Student: The target is a MORN repeat variant from Salipaludibacillus aurantiacus: MVKYNVVKIEYHDKNGKKIKFDCQDVELFDNTPEYTGYWSAERVTYKDFRLTEKNRSQFIFYTDQHIRLEGRGAVQSNGQNGYSIIGEGELVRK

The starting nanobody, numbered sequentially along its chain, is: QVQLVESGGGLVQAGGSLRLSCAASGSNSTFILMGWYRQAPGKQRELVAAINFFEKPKYADSVKGRFTLSRDNAKNTVYLQMNSLKPEDTAVYYCNVVKMQEYWGQGTQVTVSS

Predicted complex (target, then binder):
Amino acid sequence: MVKYNVVKIEYHDKNGKKIKFDCQDVELFDNTPEYTGYWSAERVTYKDFRLTEKNRSQFIFYTDQHIRLEGRGAVQSNGQNGYSIIGEGELVRK
Amino acid sequence: QVQLVESGGGLVQAGGSLRLSCAASGSNSTFILMGWYRQAPGKQRELVAAINFFEKPKYADSVKGRFTLSRDNAKNTVYLQMNSLKPEDTAVYYCNVVKMQEYWGQGTQVTVSS
Repeated sequence: MVKYNVVKIEYHDKNGKKIKFDCQDVELFDNTPEYTGYWSAERVTYKDFRLTEKNRSQFIFYTDQHIRLEGRGAVQSNGQNGYSIIGEGELVRK
Repeated sequence: QVQLVESGGGLVQAGGSLRLSCAASGSNSTFILMGWYRQAPGKQRELVAAINFFEKPKYADSVKGRFTLSRDNAKNTVYLQMNSLKPEDTAVYYCNVVKMQEYWGQGTQVTVSS
């Protein structure tokens, strides 16, 4: 499992509008090389993703090590503007 | 604190069926991954089947077509339907769930007699 500190996130909302925002204390967990691979971004703070758990978007993560990672996922609300982004499929370094 | 309750194991004749269940409690969120591993005496623990948050399952080649994995996110429960059981399916089956870290069940014995 690989962990990254994320400093910026980019995605498209349910209407296709491109959203890009700075973040703090976001951890990206990547276990996608395993047969049962998964990835998630945790402790994401944002006011309104304009997505439900039934929506999918392509998320771009910018790390504090200047690595860019992209993956398809859904947003899970944890309450009080706290979110997880749960990956569907691979997380690709660009 | 996550707690896992496994059920459905036991003794069955070859060709028979069993249904394993694993109910998870102590988490407010749906698990990213839920599934089953198995371990026979003297062997390494191996993946049997896992199903992700989006209800997409993966199976070990040795069980494809015979086992079906499903999950009920409202109950935080994962089910393994095991059909056409063979003596080589005899093992302790362990529930495994993932949310930031892995959690493991205590194991349930499945014994398939000829």

Where does it sit?

Tutor: Across target strands and loops. Binder Ile32 and Leu33 in CDR1 meet target Tyr38. In CDR2, Phe53 and Phe54 cover target Ile86, and Lys56 pairs with target Glu88. CDR3 reaches target Tyr38, Glu42 and Gln76. All structures and binding effects here, however believable, are computed rather than measured.

Student: What do p.Met100Arg and p.Gln101Gly do in CDR3?

Tutor: The mutant ranks worse. Met100 packs against target Glu42, while Gln101 has no stable partner. Arginine might seem to suit a glutamate, but no reliable pose emerges to explain the result.

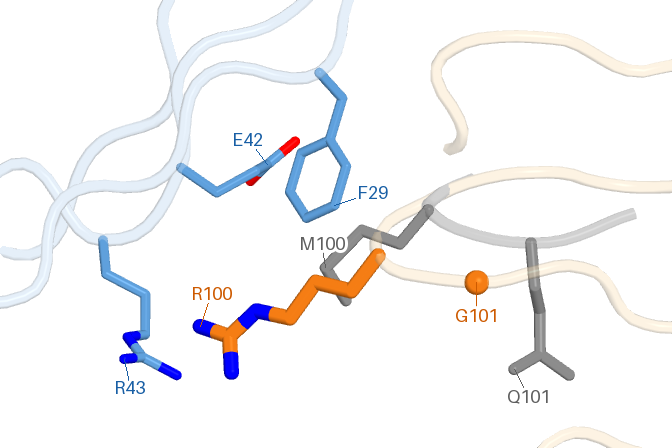
Edits p.Met100Arg and p.Gln101Gly near target Phe29, Glu42 and Arg43, with old side chains gray, new ones orange and target residues blue. The close-ups each come from a single predicted structure, whose polar contacts are dashed; a bond that most other predictions lack is treated as absent in the text.

Student: And p.Phe53Leu with p.Phe54Trp?

Tutor: Predicted affinity falls. Phe54 ordinarily lies against target Arg56, Ala74, Ile86, Gly87 and Glu88. The mutant's placement is uncertain, but greasiness alone seems insufficient, so shape may matter.

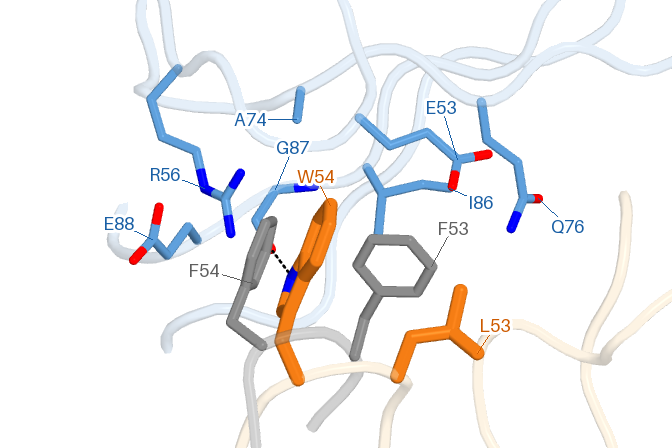
Edits p.Phe53Leu and p.Phe54Trp near target Arg56, Ala74, Gln76 and Ile86.

Student: How about p.Ser29Arg with p.Phe54Asp?

Tutor: A large predicted loss, with no dependable pose. Ser29 in CDR1 only grazes target Gln76 and Asn78. Aspartate would replace a well-packed ring with a negative charge near target Glu88, a plausible cost, though the edits aren't separated.

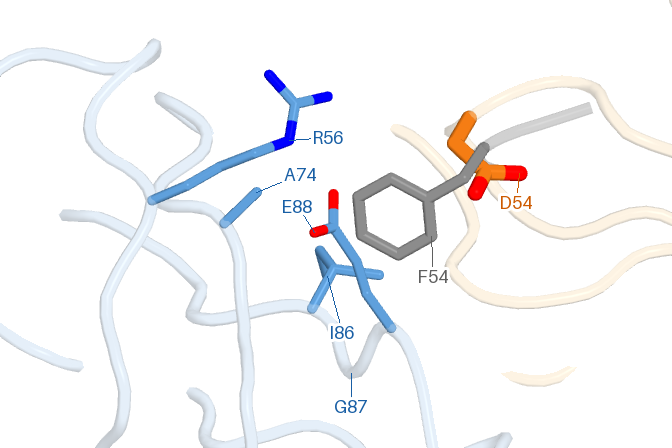
Edit p.Phe54Asp near target Arg56, Ala74, Ile86 and Glu88.

Student: What about p.Phe53Gly alone?

Tutor: It ranks far worse, and its pose is unresolved. Glycine removes the ring covering target Ile86 and probably loosens the loop too.

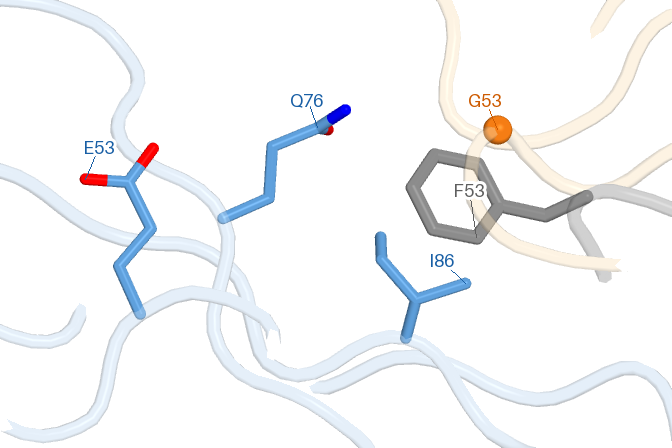
Edit p.Phe53Gly near target Glu53, Gln76 and Ile86.

Student: And p.Asn52Asp with p.Lys99Arg?

Tutor: A large predicted gain, making this the current lead. Lys99 hydrogen-bonds to target Gln76. Arg99 keeps that bond, adds one to target Ser84 and forms a salt bridge with target Glu42; its broad guanidinium group can serve several partners. Asp52 in CDR2 packs against target Tyr38, where Asn52 has no steady contact, and Phe53 gains target Gln76. Neither edit can take sole credit.

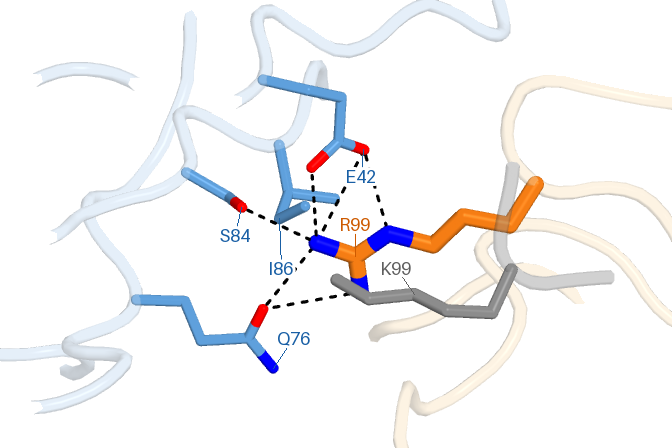
Edit p.Lys99Arg near target Glu42, Gln76, Ser84 and Ile86.

Student: From there, what do p.Leu33Phe and p.Arg99Ser do?

Tutor: Predicted affinity falls sharply, and no trustworthy pose remains. Serine is too short and lacks the charge to reproduce arginine's network. Phenylalanine might also crowd target Tyr35 and Tyr38, where Leu33 rests.

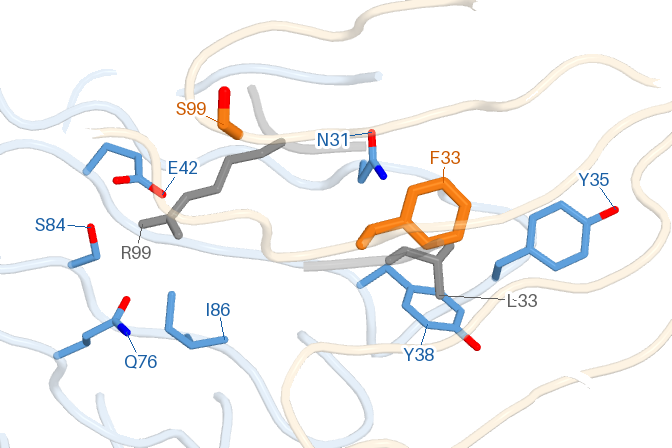
Edits p.Leu33Phe and p.Arg99Ser near target Tyr35, Tyr38, Glu42 and Gln76.

Student: What about p.Phe53Glu with p.Phe54Ile?

Tutor: The calculation strongly disfavors them. Both rings over target Ile86 go, one for a charge and one for a smaller, branched chain. Poorer packing is likely, though the mutant cannot be placed with confidence.

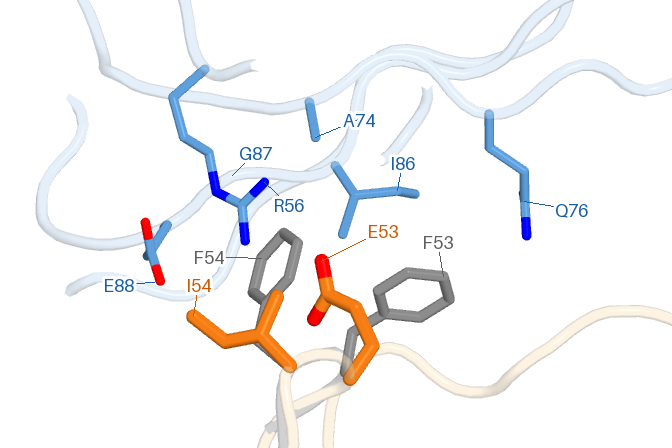
Edits p.Phe53Glu and p.Phe54Ile, overlaid on the earlier design's pose, near target Arg56, Gln76, Ile86 and Glu88.

Student: And p.Asp52Gly with p.Asn96Asp?

Tutor: That ranks far worse. Gly52 only brushes target Tyr38, and position 96 in CDR3 grazes target Tyr35 either way. Farther off, Phe53 loses target Gln76 and the Lys56 salt bridge to target Glu88 breaks, suggesting that CDR2 shifts.

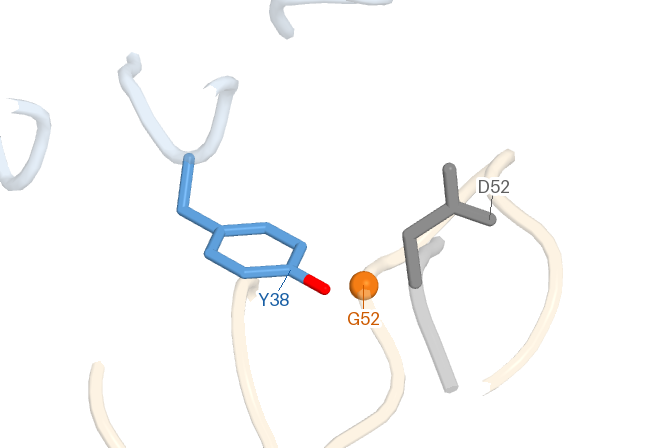
Edit p.Asp52Gly beside target Tyr38.

Student: How does p.Thr30Ser fare with p.Phe53Leu?

Tutor: Predicted affinity falls. Ser30 gives up threonine's faint contact with target Gln76. Leu53 keeps target Ile86 but also misses Gln76, perhaps lacking the ring's reach. The Lys56 salt bridge disappears too.

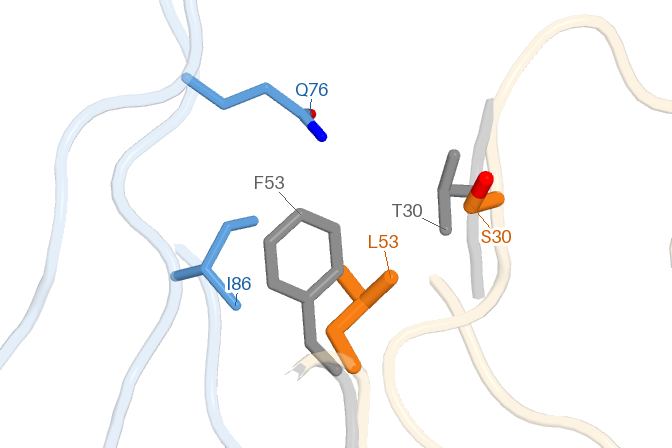
Edits p.Thr30Ser and p.Phe53Leu near target Gln76 and Ile86.

Student: And p.Asp52Gly by itself?

Tutor: A predicted loss, with packing against target Tyr38 reduced to a graze. The loss is greater when p.Asn96Asp accompanies it, which suggests that a charge at 96 carries its own cost.

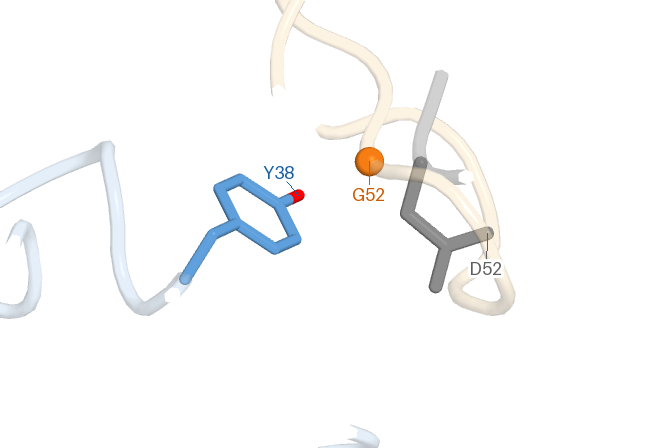
Edit p.Asp52Gly beside target Tyr38.

Student: What does p.Gln101Gly do alone?

Tutor: Predicted affinity rises, and this becomes the current lead, retaining Asp52 and Arg99. Gln101 skims target Met1, and Gly101 merely skims Met1 and Asn31. But binder Val98 gains packing on target Asn31, Glu102 on target Tyr35, and Phe53 on target Glu53. Glycine may let CDR3 settle closer. That casts suspicion on p.Met100Arg in the earlier pairing, although the background differs.

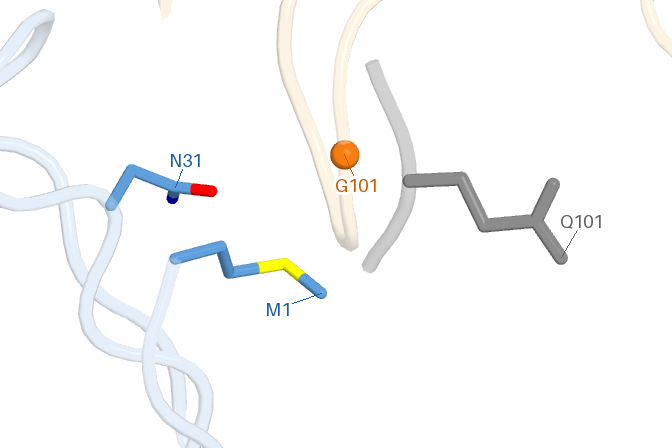
Edit p.Gln101Gly near target Met1 and Asn31.

Student: And p.Asp52Gly on this background?

Tutor: It ranks worse. Here both residues hardly reach target Tyr38, so direct contact explains little. Binder Glu55 gains a hydrogen bond to that tyrosine, but Phe53 loses target Glu53 and the Lys56 salt bridge breaks. Asp52 may help hold CDR2 in shape.

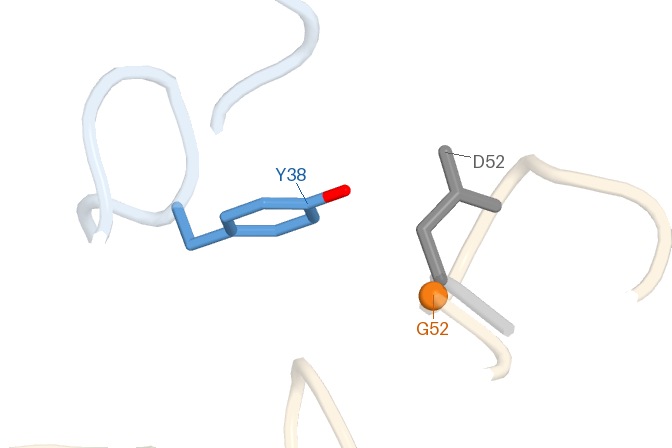
Edit p.Asp52Gly beside target Tyr38.

Student: What about p.Ile32Asn?

Tutor: A large predicted loss. Ile32 packs against target Tyr38, Ser40 and Ile86. Asn32 trades that for a hydrogen bond to the backbone of target Trp39, while Phe53 and Val98 also lose contacts. New bonds, including one from binder Tyr37 to target Tyr35, apparently cannot replace the nonpolar fit.

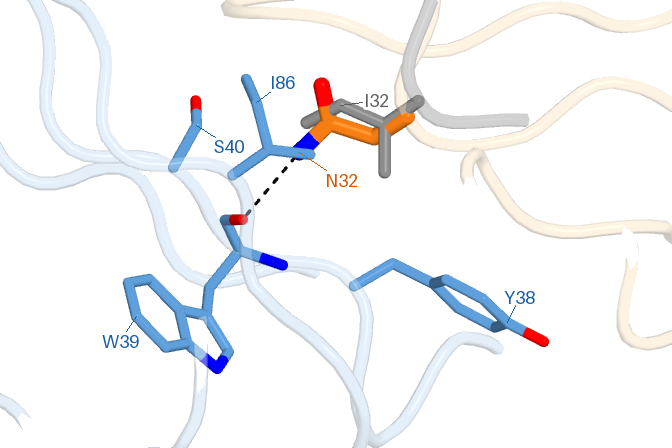
Edit p.Ile32Asn near target Tyr38, Trp39, Ser40 and Ile86.

Student: And p.Ile32Leu with p.Phe53Ile?

Tutor: The pair is disfavored by the calculation. Leu32 keeps isoleucine's partners and adds target Trp39, but Ile53 holds only target Ile86, losing Glu53 and Gln76. Phe54 slips off target Ala74, and the Lys56 salt bridge goes. The missing ring is a plausible cause, though Leu32 may contribute.

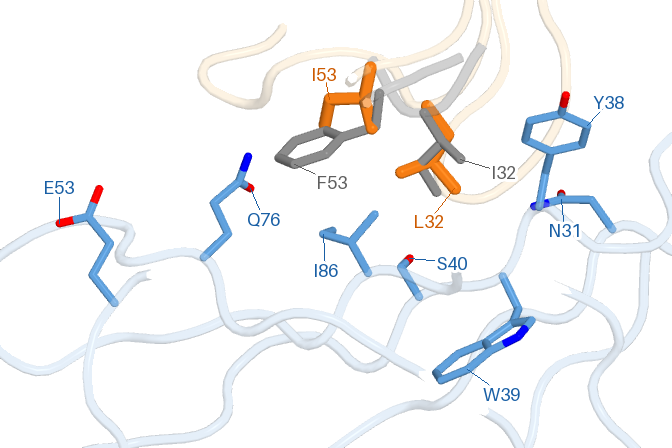
Edits p.Ile32Leu and p.Phe53Ile near target Tyr38, Trp39, Gln76 and Ile86.

Student: How does p.Leu33Asn do?

Tutor: Predicted affinity falls. Leu33 touches both target Tyr35 and Tyr38, whereas Asn33 keeps only Tyr38, and binder Asn96 loses its hydrogen bond to Tyr35. These aromatic rings seem to prefer a nonpolar neighbor.

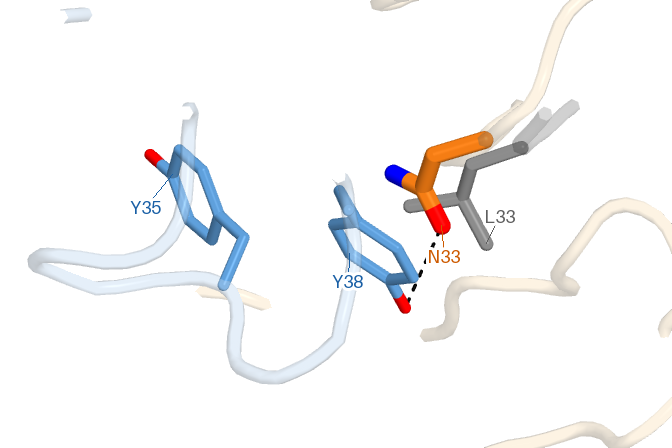
Edit p.Leu33Asn near target Tyr35 and Tyr38.

Student: And p.Arg99Gly?

Tutor: It ranks worse. The links to target Glu42, Gln76 and Ser84 give way to a backbone hydrogen bond with target Asn31. Binder Thr30 picks up Glu42, perhaps compensating in part, but Ile32 loses target Ile86, and Asp52 comes near the like charge of target Glu88.

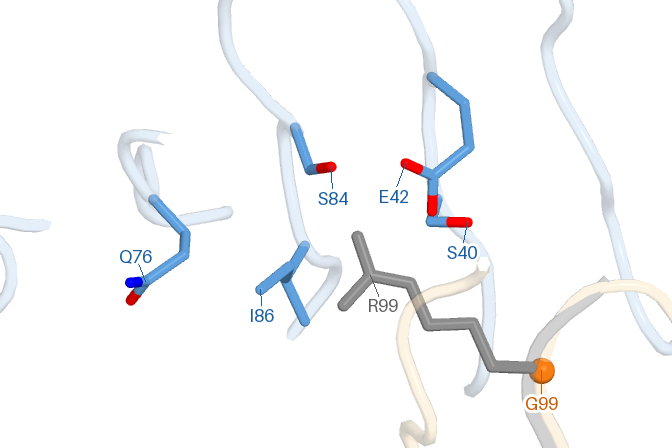
Edit p.Arg99Gly near target Glu42, Gln76, Ser84 and Ile86.

Student: Which design comes out best overall?

Tutor: The one carrying p.Asn52Asp, p.Lys99Arg and p.Gln101Gly. It ranks far better than the start, with moderate confidence in its predicted interface. Its sequence is: QVQLVESGGGLVQAGGSLRLSCAASGSNSTFILMGWYRQAPGKQRELVAAIDFFEKPKYADSVKGRFTLSRDNAKNTVYLQMNSLKPEDTAVYYCNVVRMGEYWGQGTQVTVSS

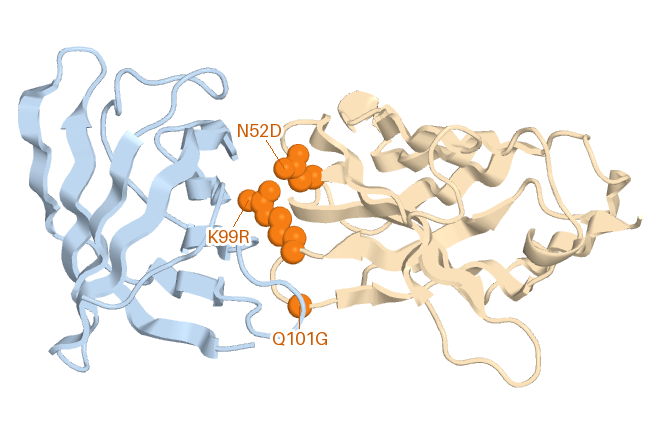
The final complex, with the target pale blue, the binder pale orange and side chains differing from the start as orange spheres.

Student: So what does this target want from a binder?

Tutor: The predictions favor nonpolar side chains at binder positions 32 and 33, against target Tyr35, Tyr38 and Ile86, and phenylalanines at 53 and 54 around Ile86. They favor arginine at 99, linking target Glu42, Gln76 and Ser84, with aspartate at 52 and glycine at 101, both perhaps acting through loop shape. The best model also keeps Lys56 paired with target Glu88, neutral Asn96 bonded to target Tyr35, and Met100 against target Phe29 and Glu42.

The calculations argue against asparagine at 32 or 33 and glycine at 52, 53 or 99. More tentatively, since those edits come in pairs, they disfavor other replacements for either phenylalanine and added charge at 96 or 100.